Biochemist: The target is a PilZ domain-containing protein from Nitrospirota.

Target sequence: MKYPVSSSLRHKGKVLELDAAREVVTLMGINGEPIGSLSWDFVIDQILAYRKPPVQKEVRSEPRISLAFKVRYNTPEGQRFESRAGGIGGGGLFIESQAPLPVGTKLAMEFSLPEQPSEWLPAKGVVAWVCPKADQYTFSPGMGVRFSDINPDTRDRILKLVKMVQGTGRAA

Starting minibinder: SKVSRMKLKTLAEIEAMTPDELAEELREVQRNVLIRRALKEAGDPEFDPKAFKEYRKNRMDLLIEYSAKTGFLEYLMARM

The predicted pose of the binder on its target:
Amino acid sequence: MKYPVSSSLRHKGKVLELDAAREVVTLMGINGEPIGSLSWDFVIDQILAYRKPPVQKEVRSEPRISLAFKVRYNTPEGQRFESRAGGIGGGGLFIESQAPLPVGTKLAMEFSLPEQPSEWLPAKGVVAWVCPKADQYTFSPGMGVRFSDINPDTRDRILKLVKMVQGTGRAA
Amino acid sequence: SKVSRMKLKTLAEIEAMTPDELAEELREVQRNVLIRRALKEAGDPEFDPKAFKEYRKNRMDLLIEYSAKTGFLEYLMARM
Repeated sequence: MKYPVSSSLRHKGKVLELDAAREVVTLMGINGEPIGSLSWDFVIDQILAYRKPPVQKEVRSEPRISLAFKVRYNTPEGQRFESRAGGIGGGGLFIESQAPLPVGTKLAMEFSLPEQPSEWLPAKGVVAWVCPKADQYTFSPGMGVRFSDINPDTRDRILKLVKMVQGTGRAA
Repeated sequence: SKVSRMKLKTLAEIEAMTPDELAEELREVQRNVLIRRALKEAGDPEFDPKAFKEYRKNRMDLLIEYSAKTGFLEYLMARM
């Protein structure tokens, strides 16, 4: 499987080749020469490491849904922002930002759920990964945030909403 | 088979998922791949080559979509 590099100025116009049998991704030069390779295990470990906060006692990963909603958050410097967020689940959310915060940044947040949009629900989280630029393959620059402190009732409401949205598209 | 089997997402479902949803699905599929790889390496009779192939294919589809939506593969490669 091959597709063009579009989000890196250094490598724009080159090709990423995914090899299913060897489970690697290779950056291919303009002349088809291999420049470098990463295993899928390593890439997946990086994805999950950037998204996962320090170890919590969670039994399993929780599903998320594609919803657009509002989030308010405070930076460690005390600045307050209101932004669009999406991809909410029991474990976290993605905050759209033209200036995403560094991985590891602690946030105090409030967000609203579509079932009661006038209610603002508090949570704390940690920036787990950053998408510094939008491109033709991403939605927006921003940051993935893992909940580090969220009311269990709020988490249950999120999970119920996720199941309801997914259930309308699937049996059971 | 005695090993639990998760329900895998279709390509259409994968294409509709957000980056956060894709990452969470990748977590579960990767766990299943690693379990089955361990069975294969141990020569365990519970190893099912067909299921292993299906999980690996699903993982690849998820990874492609995650990168398409986030640029994450390009981001990692730019650091090389």

Structural biologist: Every structure and binding effect here is computed, not measured.

Biochemist: Will E21Q with R27H let the binder engage the target more strongly?

Structural biologist: No, about as strongly, by prediction. Binder position 21 has no lasting contact either way. In helix 2, H27 rests on target L48 as R27 does, without placing a positive charge near target R51. The binder shifts and its M80 reaches target S37, but the starting design remains the current lead.

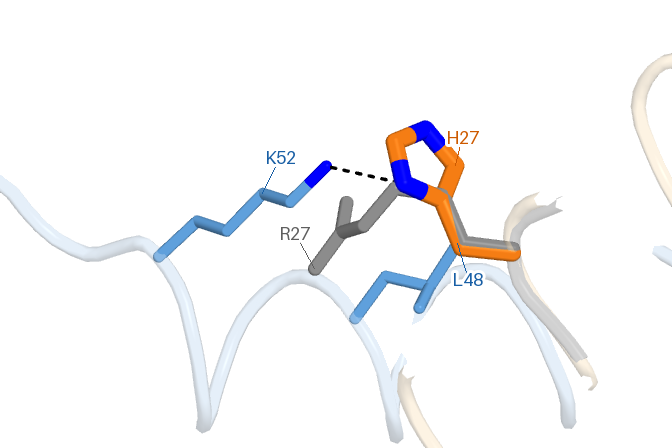
R27H near target L48 and K52, with the old side chain gray, the new one orange and target residues blue. Here and below, any dashes link polar atoms that lie close in one sampled model; the description keeps to bonds found in a majority of the models.

Biochemist: A colleague thinks E74L binds more poorly than the current lead. Is that true?

Structural biologist: No, predicted binding is comparable. E74, in binder helix 4, hydrogen-bonds to target loop residues S6 and S7. Leucine cannot, and keeps only the contact with target V5 as the binder moves. Those bonds seem dispensable at this stage.

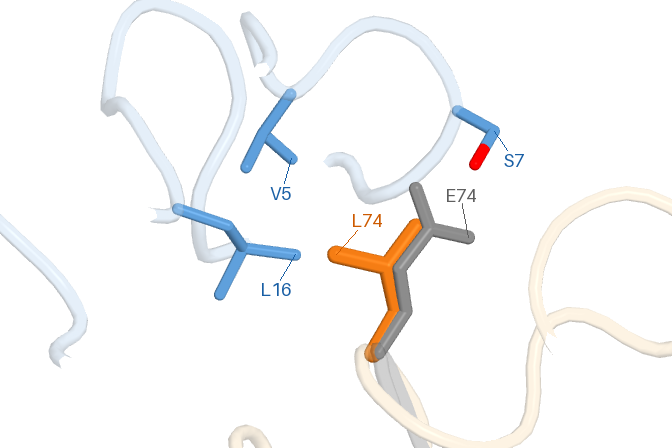
E74L beside target V5, S7 and L16.

Biochemist: What is the expected effect of A23E?

Structural biologist: It is expected to have no real effect. The binder's A23 lies against target R51. Glutamate might pair with that arginine, but in the shifted pose it only grazes target I47, L48 and K52.

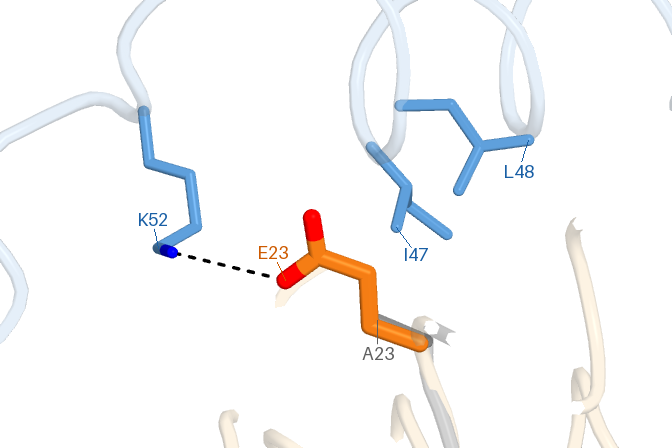
A23E with target I47, L48 and K52.

Biochemist: What would you anticipate from A16K with Y75W?

Structural biologist: Essentially no change in predicted binding. Position 16, in binder helix 1, stays off the interface. The binder resettles and its W75 leans on target Y50, which tyrosine only brushes, yet the extra aromatic contact brings no evident benefit.

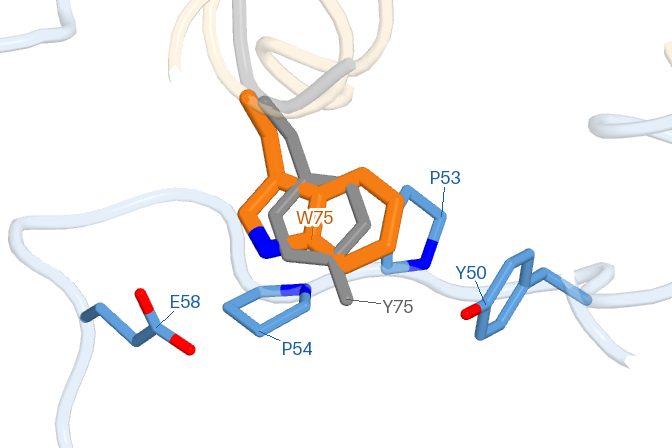
Y75W near target Y50, P53, P54 and E58.

Biochemist: Is K9E likely to gain or lose affinity?

Structural biologist: Likely neither; predicted affinity holds. Neither charge at this binder loop position engages the target. The pose changes, adding backbone hydrogen bonds from binder M77 and A78 to target H11 and R10, without an apparent gain.

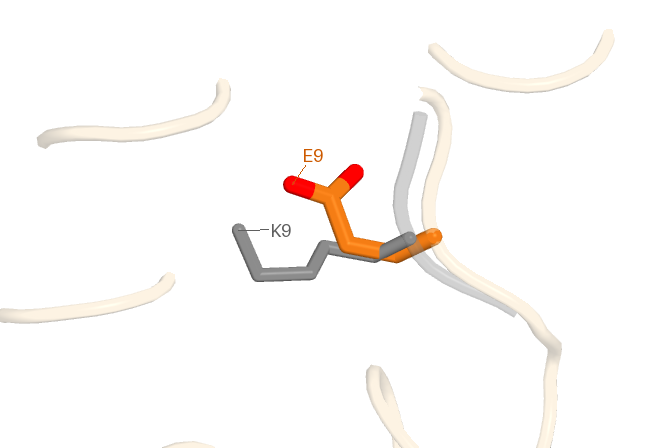
K9E, with no target residue close enough to draw.

Biochemist: Can A68F out-bind the current lead?

Structural biologist: No, it ties in the predictions. Like the alanine, the new ring in binder helix 3 finds no steady partner on the target, though a shift brings binder M80 against target S37.

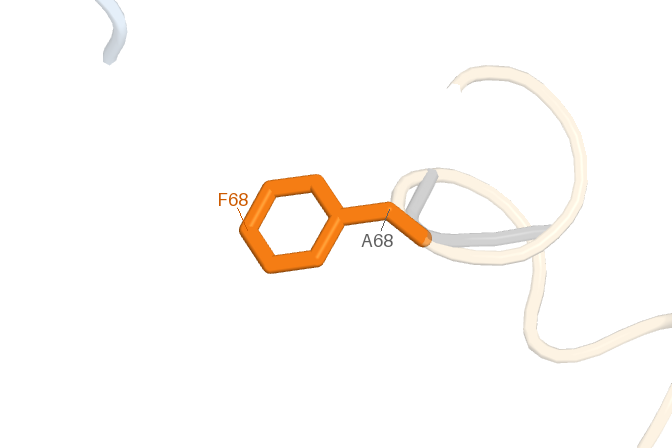
A68F, with no target residue near enough to show.

Biochemist: Will R56S with R59H let the binder engage more strongly?

Structural biologist: No, less strongly, the predictions say. Both helix 3 arginines form salt bridges with target E23, and R59 also pairs with target D41 and lies against I44. The variant cannot be placed reliably, so its contacts are unknown. Removing positive charge opposite an acidic patch is a plausible cause, though the two substitutions cannot be separated.

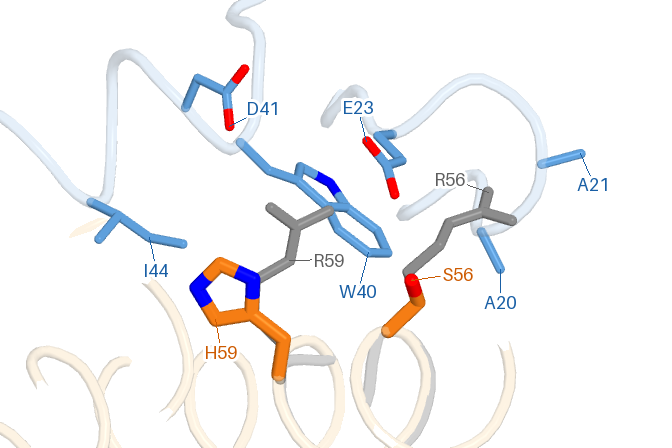
R56S and R59H laid onto the earlier pose, near target A20, E23, D41 and I44.

Biochemist: My colleague thinks M60R binds more poorly than the current lead. Do you agree?

Structural biologist: No, it is predicted to bind more strongly, and becomes the current lead. In helix 3, methionine touches target A20 and W40; arginine keeps only W40. The binder shifts, and its M77 gains a backbone hydrogen bond to target H11. Arginine can lie favorably against an aromatic ring, but the contacts don't clearly explain the gain.

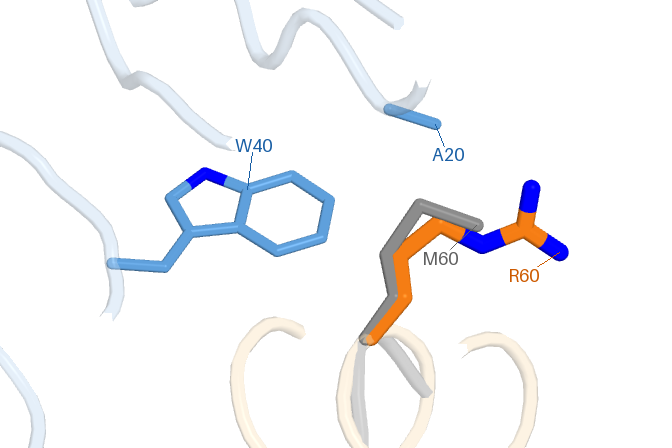
M60R beside target A20 and W40.

Biochemist: What effect is expected from L63R?

Structural biologist: It is expected to diminish binding sharply. The binder's L63 also sits against target W40, a helical turn from R60, and with arginine there no dependable pose emerges. I infer that this spot is too hydrophobic to accommodate a charge.

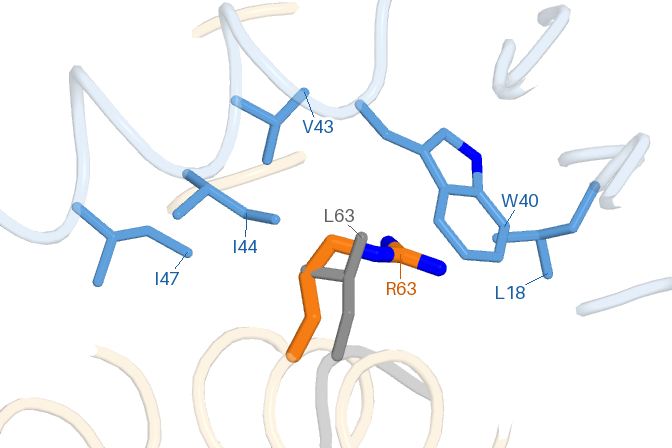
L63R among target L18, W40, V43, I44 and I47.

Biochemist: What do you anticipate for M77F with A78D?

Structural biologist: A large predicted improvement, and both carry into the current lead. In helix 4, F77 keeps methionine's contacts with target L16, V25, T26, L27 and L38 and adds S37. D78 hydrogen-bonds to target S8, and both positions retain their backbone bonds. Binder L73 also reaches target L16, while E74 gains bonds to target S6 and S8. The ring may fill a hydrophobic pocket better while aspartate secures the neighboring loop, but neither can take the credit alone.

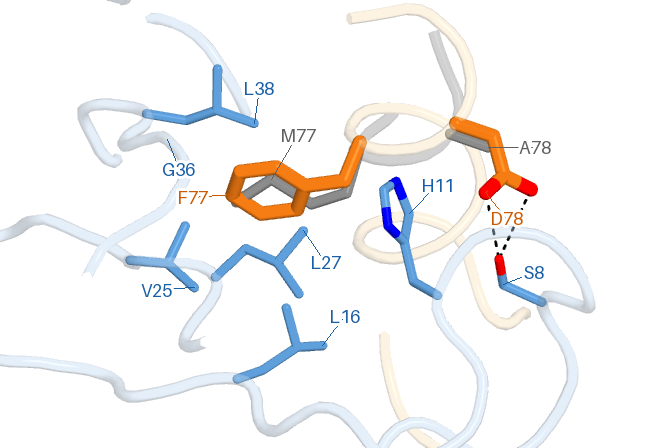
M77F and A78D with target S8, H11, L16, V25, L27 and L38.

Biochemist: Is L73I with F77A likely to gain or lose affinity?

Structural biologist: Likely to lose a great deal, by prediction. Binder I73 meets target L16, V25 and V43 just as leucine does, whereas A77 keeps only the backbone bond to target H11. Binder E74 also loses a bond to target S6. The emptied pocket is my main suspect, although isoleucine's branching could contribute.

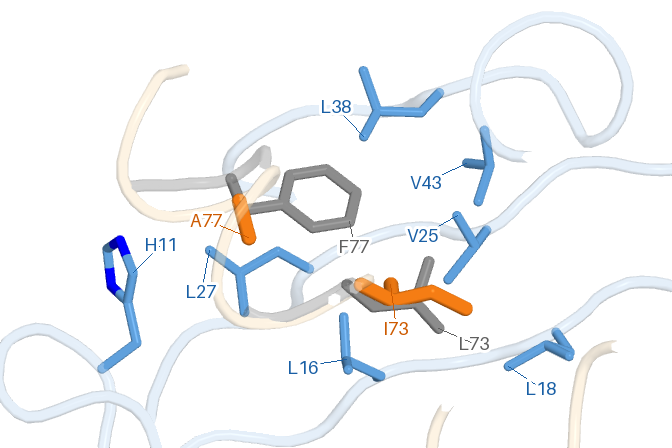
L73I and F77A near target L16, V25, L27, L38 and V43.

Biochemist: Can F72I with F77S out-bind the current lead?

Structural biologist: No, it is predicted to fall short. Binder F72 spans target Q46, I47 and Y50, but isoleucine reaches only I47. S77 keeps the H11 backbone bond and touches just L16 in the target's pocket. The binder moves toward target Y3, and its R37 loses a salt bridge to target E23. Both smaller side chains probably leave hydrophobic surface uncovered.

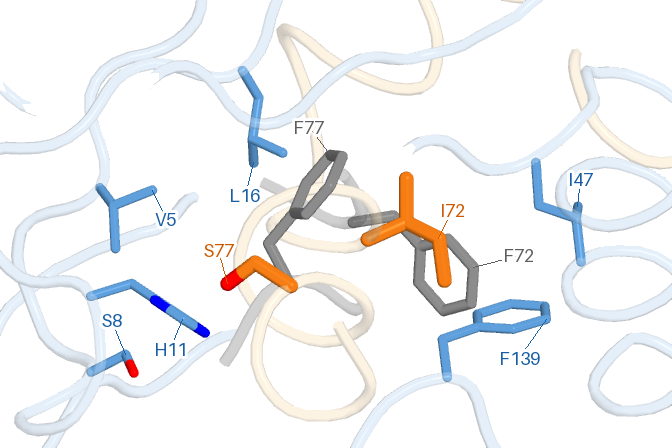
F72I and F77S with target H11, L16 and I47.

Biochemist: Will M80Y let the binder engage more strongly?

Structural biologist: No, less strongly in the predictions. The binder's terminal methionine lies on target L38, whereas tyrosine meets target F42 and F139 instead. Those aromatic contacts apparently fail to make up for leaving L38.

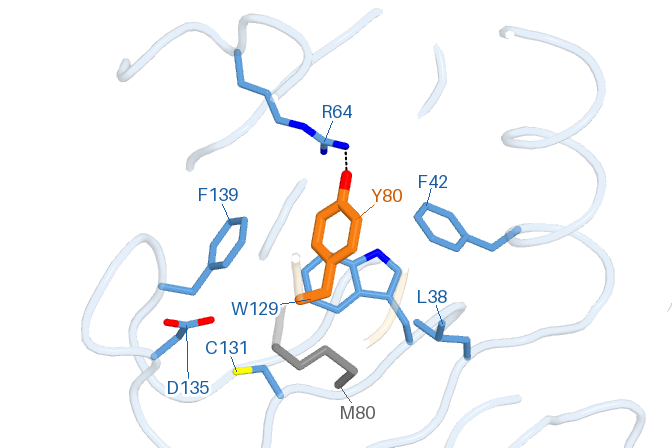
M80Y near target L38, F42 and F139.

Biochemist: My colleague thinks L73M with E74K binds more poorly than the current lead. Is that so?

Structural biologist: Yes, the predictions side with your colleague. Binder M73 keeps target V25 and V43 but trades L16 for L18. K74 only skims the target's S6–S8 loop, where glutamate accepts hydrogen bonds that lysine cannot. Those bonds may matter more than when E74L loses them in the starting design, or methionine may be responsible.

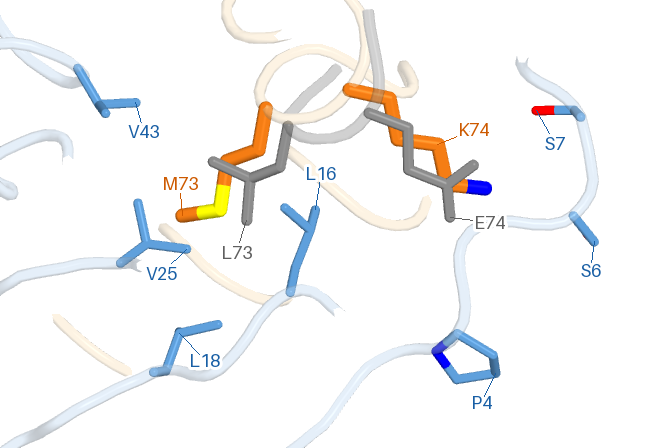
L73M and E74K with target S6, S7, L16, L18, V25 and V43.

Biochemist: What is the expected effect of E74Q with L76H?

Structural biologist: It is expected to diminish binding greatly. Binder Q74 touches target V5 and S8 but loses the loop hydrogen bonds. H76 keeps target L38 and Q46, exchanging V43 for F42, and binder M80 leaves L38. A polar ring in a hydrophobic seat could be costly, as could the lost bonds.

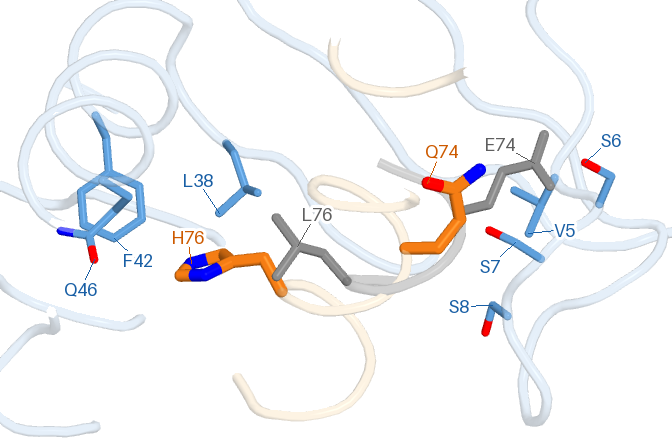
E74Q and L76H near target V5, S6, S7, S8, L38, F42 and Q46.

Biochemist: What would you anticipate from F72Q?

Structural biologist: A steep predicted decline. Glutamine makes only glancing contact with target I47 and Y50, where phenylalanine sits firmly. Binder E74 also loses bonds to target S6 and S7, and L76 leaves target L38. This single substitution suggests that the ring helps seat all of helix 4.

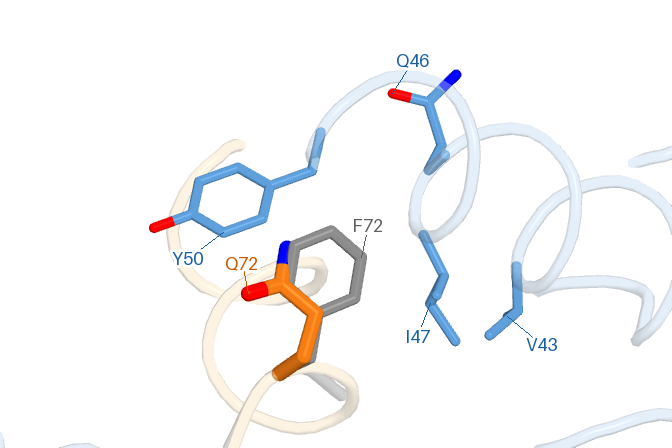
F72Q beside target V43, Q46, I47 and Y50.

Biochemist: Is K50E likely to gain or lose affinity?

Structural biologist: Likely neither; computed affinity holds. This position in binder helix 3 has no persistent target contact with either charge, and the current lead stands.

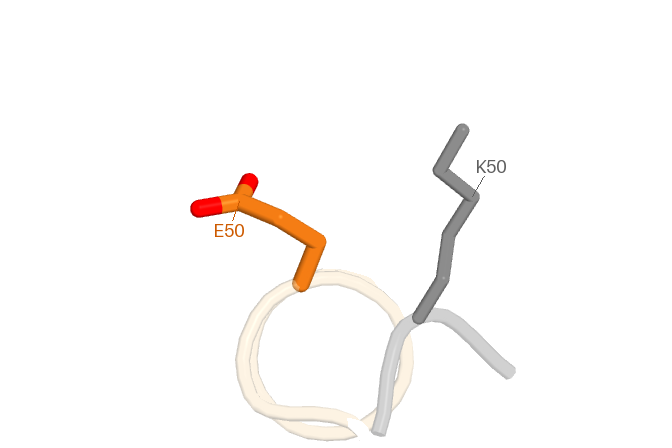
K50E, with no target residue close enough to draw.

Biochemist: Which design comes out best overall?

Structural biologist: The one carrying M60R, M77F and A78D. It is predicted to bind far better than the start, with a confidently modelled interface.

Final sequence: SKVSRMKLKTLAEIEAMTPDELAEELREVQRNVLIRRALKEAGDPEFDPKAFKEYRKNRRDLLIEYSAKTGFLEYLFDRM

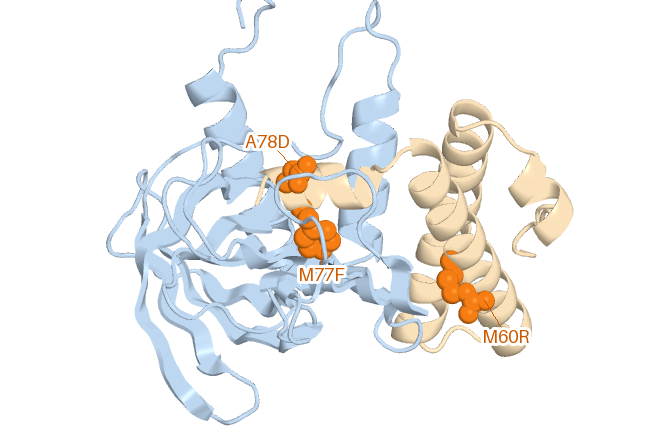
The final complex, with the target pale blue, the binder pale orange and the substituted side chains as orange spheres.

Biochemist: What does this target want from a binder?

Structural biologist: The predictions favor large hydrophobic side chains along binder helix 4: F72 against target I47 and Y50, F77 in the pocket of target L16, V25, L27 and L38, and leucines at 73 and 76, with M80 just beyond on L38. Beside these, they favor acidic E74 and D78 hydrogen-bonding to the target's S6–S8 loop, though the evidence comes from paired substitutions.

In helix 3, they favor R56 and R59 opposite the target's acidic E23 and D41, and both R60 and a nonpolar L63 against target W40. Helix 2 adds salt bridges from binder R37 to the same acidic patch and from D20 to target R51.

They disfavor charge at binder position 63, glutamine at 72 and tyrosine at 80, and probably small residues at 77 and histidine at 76. Changing charge or bulk away from the interface makes little predicted difference.